# Side-chain replacements in a minibinder against a Vibrionaceae threonine transporter

The target is a threonine transporter from Vibrionaceae, or possibly one domain of it.

Target sequence: MDEKVTDHVYKTFNSSLEAGVRVLCILEALSPAGLDFEELTKSDYVLVNSYDFGGPKSLHPKLPNRKGELVTRRENIREGLELMRRFGLVKVKLSQDGAVYYTTDKTKPYLKLMIVTYSKDLQEIALWLSKEIKANSFNWVDDLLKQVAYS

Starting binder: MKKIEEMTPEELKEEIEKLNIDELLEFHIKMWNAFEGGKGYNPSKFAKEIKKIKGDEKKEKVRRFEQFAAFEKYFEEVLRKKIKEELKKQ

Predicted complex (target, then binder):
């Protein structure tokens, strides 16, 4: 295996579009409610590390704690959101508190076409996340992330 | 069109370059389903696994990984190019 091909795969494609799909799953599970970018970033962190927060088995491998990983995930979410907006799968509404992201009528049909086990597992974790947020407000997410930061 | 599983990296590149943005979204769904959303194509894990395998099994796994790598590299490049072209028409 060529090391350059391996490095290229990590840096370019899968992270942005995969991040977009994860964000769609989160937003669909919370629909008709929306989230701003910071809330989506925090929700995605909980989603990919779900087992650490009492949820279903995490779909991503645990990686060493690195600043570079956190910066990369945030930027991938931003790029993924831009792609999903262009596809008509996410819409943005401006308010006095900033931009809030919502699903569109195309989001659910799109997600139904993604039929592999990974997609179904993402949707299951997103449903778990949405139930916790609905029961305990978004403060639940904020409290979990404070605990990780001090552990 | 050949099944995605049977395409070479060059064939994948040629196919996605023909597509408009809506068709690229549809192609993305096909690639997602063909490669489990990228799950299991972790480069570090693949490098370790390929050392343990020989013969035809190794050759097929390398082919599939190269196919996924071609999807990763070319799809986003083409999509961003077409989005940029659409924005210039505005």
């Amino acid at each position: 295996m060529d090391e350059k091909v391996t490095d290229h795969v990590y840096k370019t494609f899968n992270s942005s579009l995969e991040a977009g799909v994860r964000v769609l799953c989160i937003l669909e599970a919370l629909s008709p409610a929306g989230l701003d970018f910071e809330e989506l970033t925090k929700s995605d962190y909980v989603l990919v590390n779900s087992y650490d927060f009492g949820g279903p088995k995490s779909l991503h491998p645990k990686l060493p704690n690195r600043k570079g990983e956190l910066v990369t995930r945030r930027e991938n979410i931003r790029e993924g959101l831009e792609l999903m907006r262009r596809f008509g799968l996410v819409k943005v509404k401006l308010s006095q508190d900033g931009a809030v992201y919502y699903t569109t009528d195309k989001t659910k049909p799109y997600l139904k076409l993604m039929i592999v086990t990974y997609s179904k597992d993402l949707q299951e974790i997103a449903l778990w996340l949405s139930k916790e947020i609905k029961a305990n407000s978004f403060n639940w997410v904020d409290d979990l992330l404070k605990q990780v930061a001090y552990s | 069109m050949k099944k995605i599983e049977e395409m070479t990296p060059e064939e994948l590149k040629e196919e996605i370059e023909k597509l408009n943005i809506d068709e690229l979204l549809e192609f993305h769904i096909k690639m997602w389903n063909a490669f489990e959303g990228g799950k299991g194509y972790n480069p570090s894990k693949f490098a370790k696994e390929i050392k343990k395998i020989k013969g035809d099994e190794k050759k097929e796994k390398v082919r599939r990984f190269e196919q996924f790598a071609a999807f990763e590299k070319y799809f986003e490049e083409v999509l961003r190019k077409k989005i940029k072209e659409e924005l210039k028409k505005q």

The structures and effects on binding described here are computed predictions, presumably reasonable as estimates, and none has been measured.

## N to T at position 33, F to L at position 65

With T33 and L65 in the binder, the modelled interface deteriorates relative to the starting design. The original N33 hydrogen-bonds to the target backbone at L113 and I115 and rests against V116, while binder F65 has no stable contact. Shorter threonine may fail to reach that backbone, but the variant cannot be placed reliably, and either replacement could be responsible.

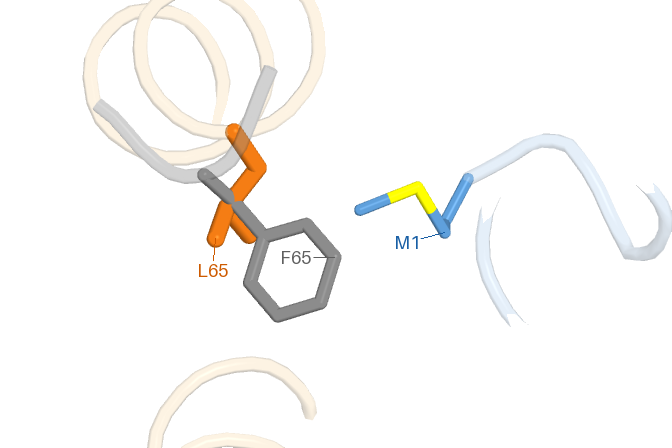
F to L at position 65 near target M1, with the variant overlaid on the earlier pose (old side chain gray, new orange, target residues blue). Here and below, any dashes link polar atoms that lie close in one sampled model; the description keeps to bonds found in a majority of the models.

## H to L at position 28, N to H at position 33

The modelled interface also deteriorates when the binder carries L28 and H33. The original H28 lies against target L17 and hydrogen-bonds to Y110, a bond that leucine's side chain cannot make. Histidine at position 33 can form hydrogen bonds, though with a different geometry from asparagine. Lost polar contacts are a plausible cause, but the new binding mode is uncertain.

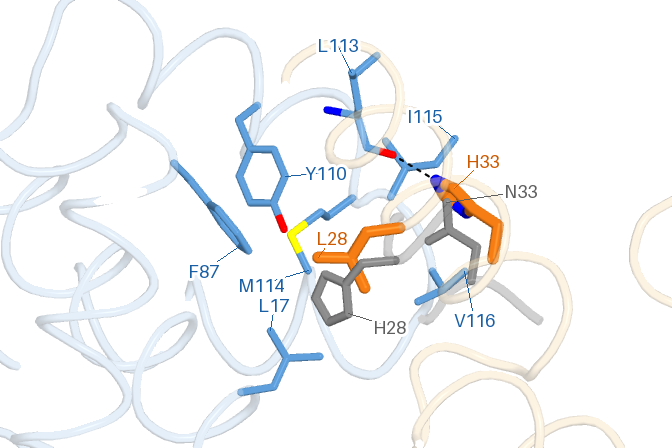
H to L at position 28 and N to H at position 33, with target L17, Y110, L113 and I115.

## L to E at position 25, W to L at position 32

Introducing E25 and L32 makes the modelled interface deteriorate. In the starting binder, L25 touches target F87, L89 and Y110. Binder W32 nestles among target E18, V21, M114, Y118 and L122 and hydrogen-bonds to S119. Leucine lacks both the breadth of the indole ring and its NH donor, and glutamate brings charge to a largely nonpolar patch. Without a dependable pose, both explanations remain tentative.

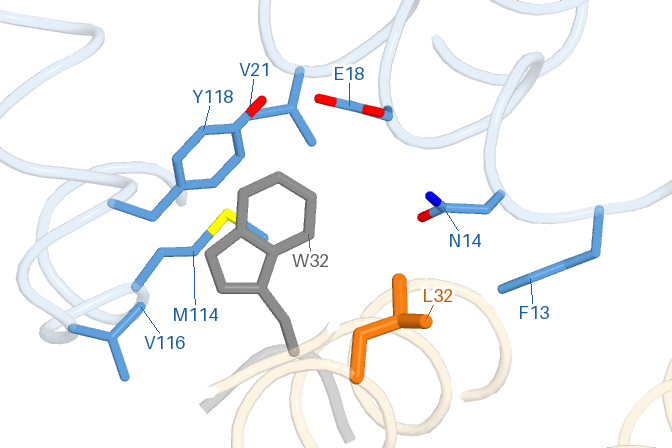
W to L at position 32, overlaid on the earlier pose beside target E18, V21, M114 and Y118.

## I to M at position 29, N to E at position 33

In the variant with M29 and E33, the modelled interface deteriorates. Binder I29 originally sits against target Y110 and L113. Methionine is still nonpolar but more flexible, whereas glutamate cannot donate hydrogen bonds to backbone carbonyls as asparagine can. Either difference may matter, and the prediction is too uncertain to show new contacts.

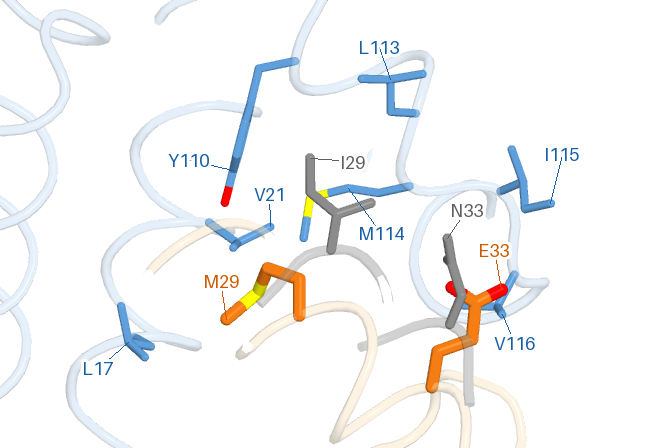
I to M at position 29 and N to E at position 33, overlaid on the earlier pose near target Y110, L113 and I115.

## N to Y at position 33, G to L at position 37

Given Y33 and L37, the binder's modelled interface deteriorates. Its original G37, in a loop, only grazes target V116 and Y118. Leucine could restrict that loop, and tyrosine may be too bulky where binder N33 meets the target backbone. No trustworthy pose emerges to test either idea.

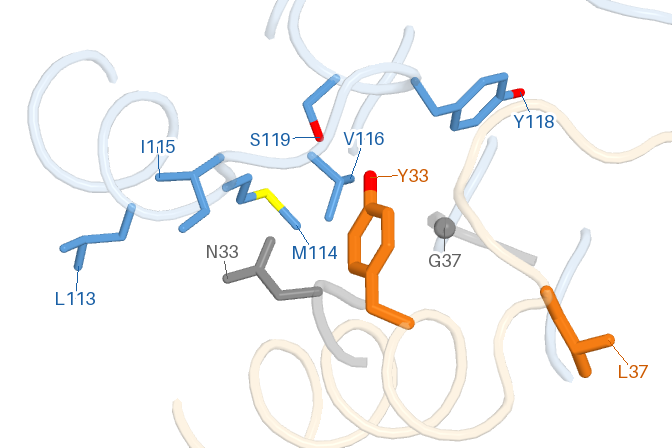
N to Y at position 33 and G to L at position 37, overlaid on the earlier pose near target L113, I115, V116 and Y118.

## W to V at position 32

V32 alone is enough for the modelled interface to deteriorate. Although the variant's placement is unresolved, small valine probably cannot fill the space among target V21, M114, Y118 and L122, and its side chain offers S119 no hydrogen bond. The starting binder remains the best design so far.

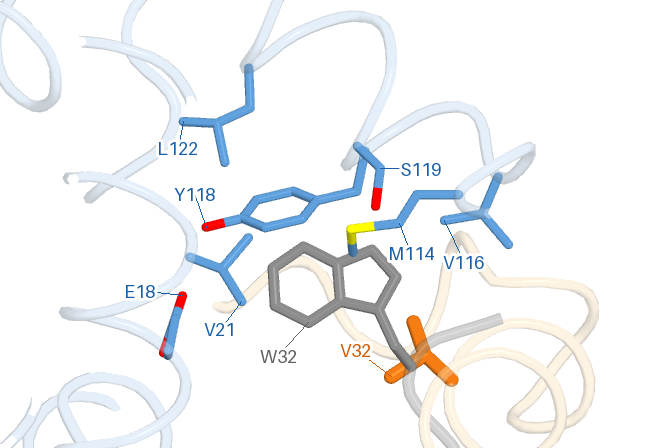
W to V at position 32 among target E18, V21, M114, Y118, S119 and L122.

## K to H at position 39, A to K at position 69

With H39 and K69, the modelled interface improves, and this variant becomes the best design so far. In the binder's loop, K39 touches only target Y118, while H39 reaches target L59 as well. Binder position 69 trades a marginal contact with target V9 for one with T12. The histidine ring may fit its neighbours better, though the two replacements are not separated here.

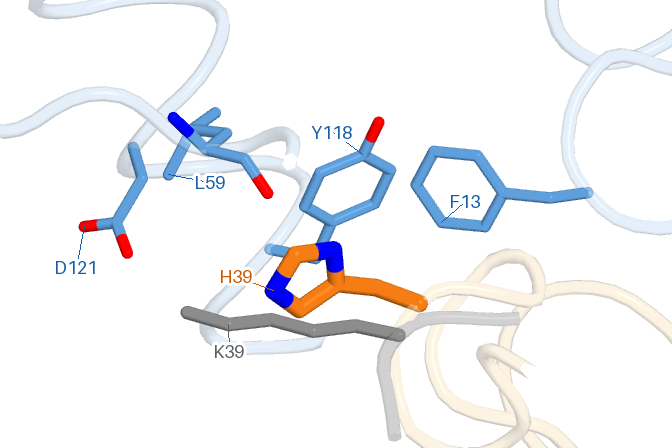
K to H at position 39, with target F13, L59, Y118 and D121.

## W to I at position 32, E to N at position 72

The modelled interface deteriorates sharply on adding I32 and N72, and neither is kept. Beforehand, binder E72 touches and hydrogen-bonds to target S15; afterwards, no reliable arrangement is found. Isoleucine, like leucine and valine, is nonpolar but lacks tryptophan's ring and donor, which suggests that hydrophobicity alone is insufficient at position 32. N72 may share the cost.

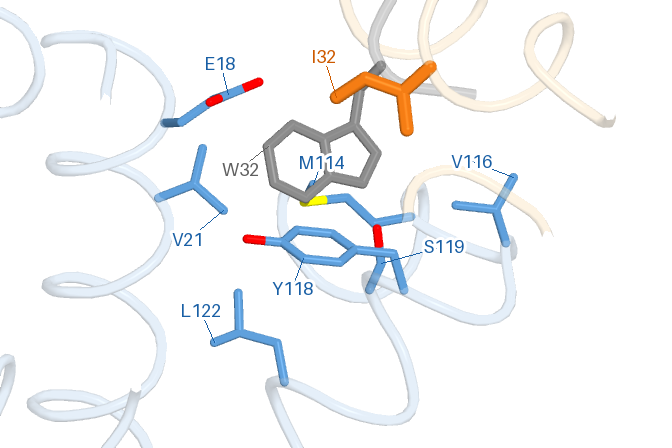
W to I at position 32, surrounded by target V21, M114, Y118, S119 and L122.

## L to K at position 25

K25 on its own improves the modelled interface greatly and is carried forward. In the preceding design, binder L25 contacts target F87 and Y110. Lysine keeps both, adds target L89 and gains a backbone hydrogen bond to Y110. Its long methylene chain presumably supplies nonpolar contact while the charged tip stays solvated. The gain comes despite the like charge of target K106 nearby.

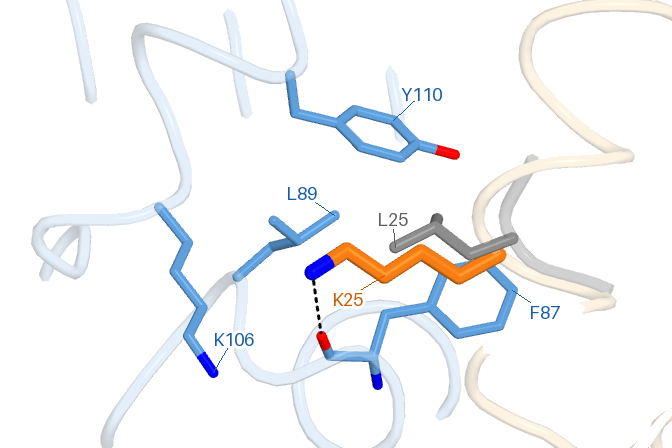
L to K at position 25, with target F87, L89, K106 and Y110.

## H to K at position 39, E to T at position 72

Combining K39 with T72 leaves the modelled interface essentially unchanged, so the best design so far stands. Lysine keeps target Y118, loses L59 and forms a salt bridge with D121. Threonine gives up the hydrogen bond to target S15 and scarcely reaches it. These gains and losses may cancel, or each may be small.

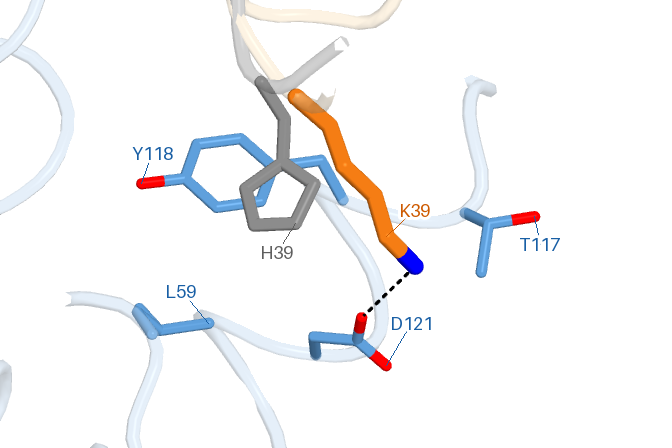
H to K at position 39 beside target L59, Y118 and D121.

## P to Y at position 43, L to A at position 87

The modelled interface holds level with Y43 and A87, which are not retained. Binder P43 contacts target V9 and Y10, whereas tyrosine spans T6, V9 and P61. Alanine loses leucine's contact with target R86, and binder F68 gains one with target F13. Added packing in one region may offset the loss in another.

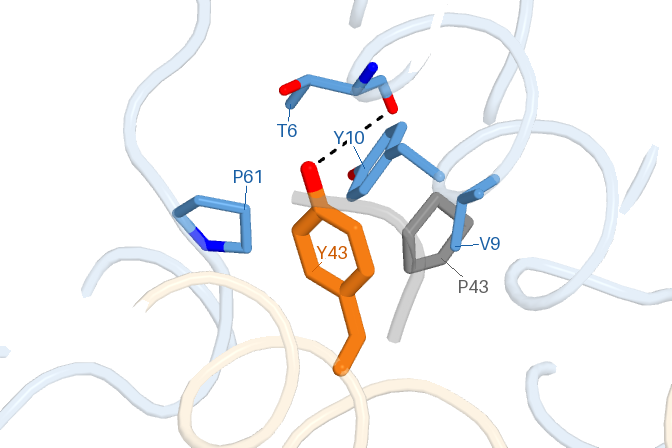
P to Y at position 43 near target T6, V9, Y10 and P61, with the old binder overlaid on the new pose.

## L to F at positions 24 and 79

With F24 and F79, the modelled interface deteriorates severely. Locally, contact grows: F24 rests on target F87, which L24 only brushes, and F79 adds target R86 to leucine's partners, L83 and F87. Elsewhere, however, binder I21, H39 and L87 lose target F87, L59 and R86, respectively. The larger rings may prevent the rest of the binder from seating closely.

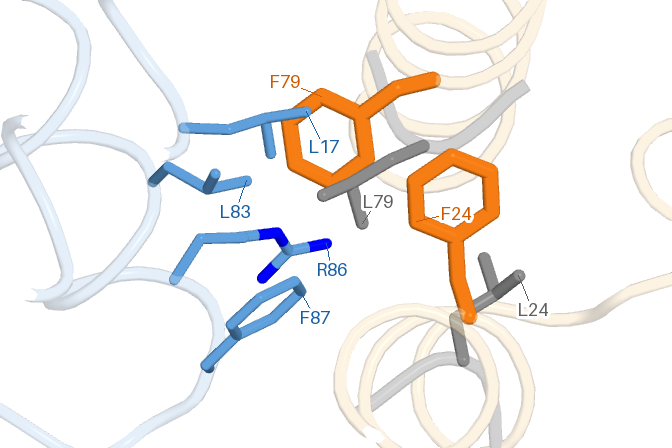
L to F at positions 24 and 79, with target L17, L83, R86 and F87.

## E to T at position 72, Y to I at position 74

Together, T72 and I74 improve the modelled interface and join the best design so far. Their own contacts do not explain why: threonine loses the hydrogen bond to target S15, and position 74 has no steady target contact before or after. Farther away, binder N42 gains target L59, and binder P43 exchanges target V9 for H60 and Y118, while binder H39 leaves target L59 and Y118. The benefit may therefore be indirect. T72 brings no net gain when paired with K39, so context could matter.

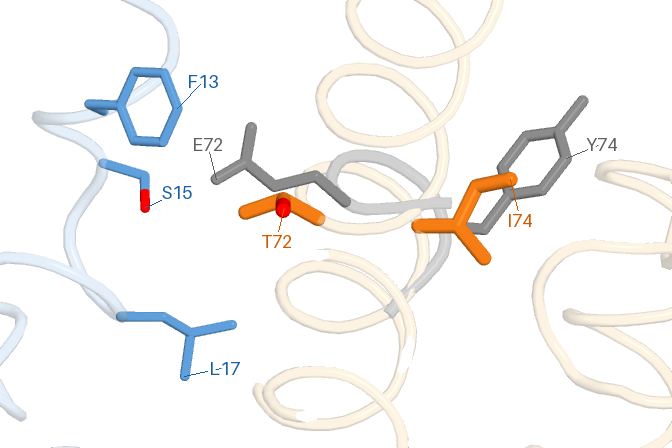
E to T at position 72 and Y to I at position 74, with target F13, S15 and L17.

## L to V at position 79, I to V at position 83

The modelled interface deteriorates with V79 and V83 in the binder. The first still touches target L83 and F87, and the second target R86, but smaller side chains probably cover them less well. Packing also changes at a distance: binder N42 loses target L59, binder P43 moves from target H60 and Y118 to Y10, and binder H39 regains target Y118.

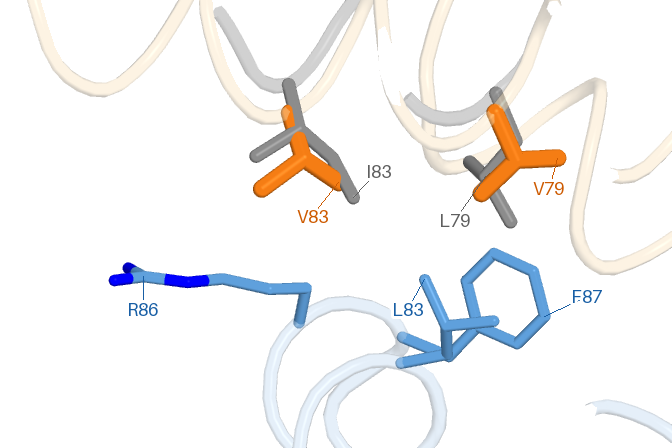
L to V at position 79 and I to V at position 83, facing target L83, R86 and F87.

## P to D at position 43

D43 makes little difference to the quality of the modelled interface and is not adopted. Proline lies against target F13, L59, H60 and Y118, while aspartate merely skims L59. The binder shifts, losing contacts from its N42 and S44 to target L59 and from its K51 to target D2. Binder K69 and T72 now meet target F13, which may compensate.

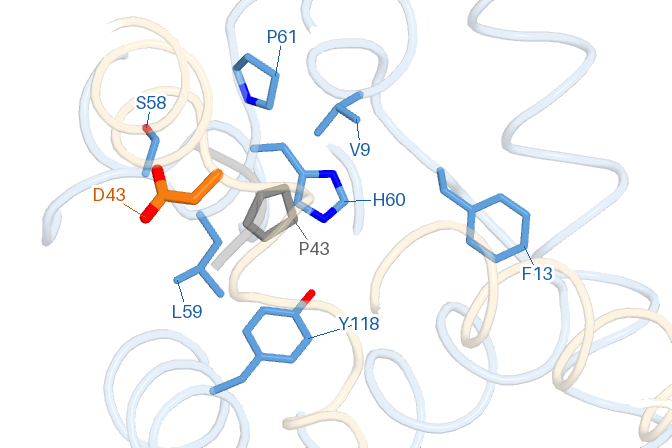
P to D at position 43, with target F13, L59, H60 and Y118.

## T to Y at position 72, E to R at position 76

With Y72 and R76, the modelled interface is about as good as before, and the pair is left behind. Binder E76 hydrogen-bonds to target S15 and the backbone of S16 and L17. Arginine instead forms a salt bridge with target E79, while tyrosine settles against target L17. The pose moves, so binder N42 and P43 lose contacts and binder H39 regains target Y118. One set of interactions apparently substitutes for another.

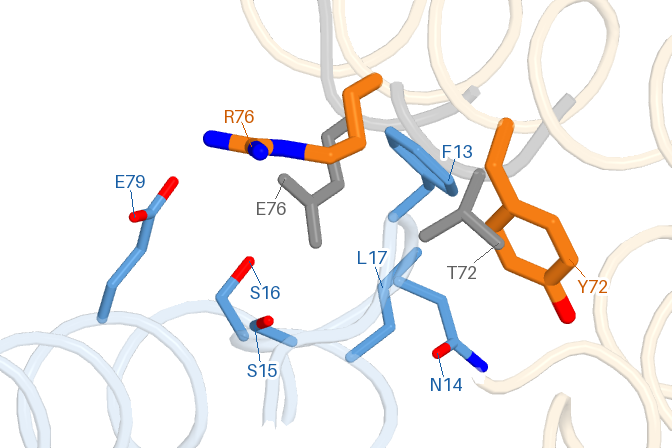
T to Y at position 72 and E to R at position 76, with target S15, S16, L17 and E79.

## The final design and what the target wants

The best design overall carries K25, H39, K69, T72 and I74. Its modelled interface is confidently predicted and greatly improved over the start.

Final binder: MKKIEEMTPEELKEEIEKLNIDELKEFHIKMWNAFEGGHGYNPSKFAKEIKKIKGDEKKEKVRRFEQFKAFTKIFEEVLRKKIKEELKKQ

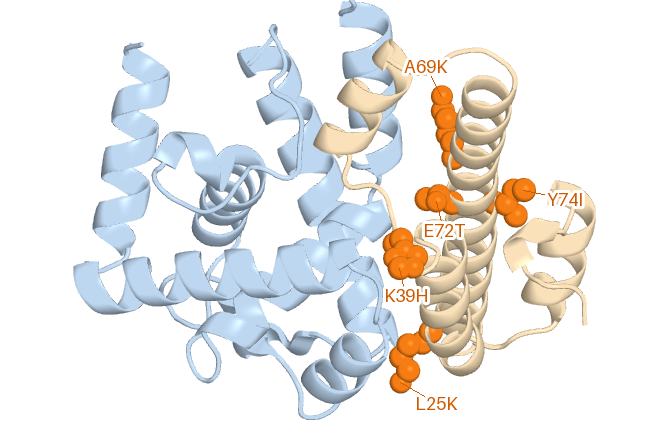
The final complex, with the target pale blue, the binder pale orange and side chains that differ from the start as orange spheres.

The predictions favor a binder helix that presents W32 to the target pocket around V21, M114, Y118 and L122, with a hydrogen bond to S119, and K25 to target F87, L89 and Y110. Single replacements support both choices. On the weaker evidence of paired replacements, they also favor keeping H28 as a hydrogen-bond partner for target Y110, nonpolar I29 beside it, and the compact amide of N33 against the target backbone.

Around target L83, R86 and F87, medium-sized aliphatic side chains appear to fit best, as in binder L24, L79 and I83. Binder positions 39, 43, 72 and 76 accept more varied chemistry. The changes to avoid are smaller aliphatic residues at position 32, loss of asparagine at 33, paired phenylalanines at 24 and 79, and paired valines at 79 and 83.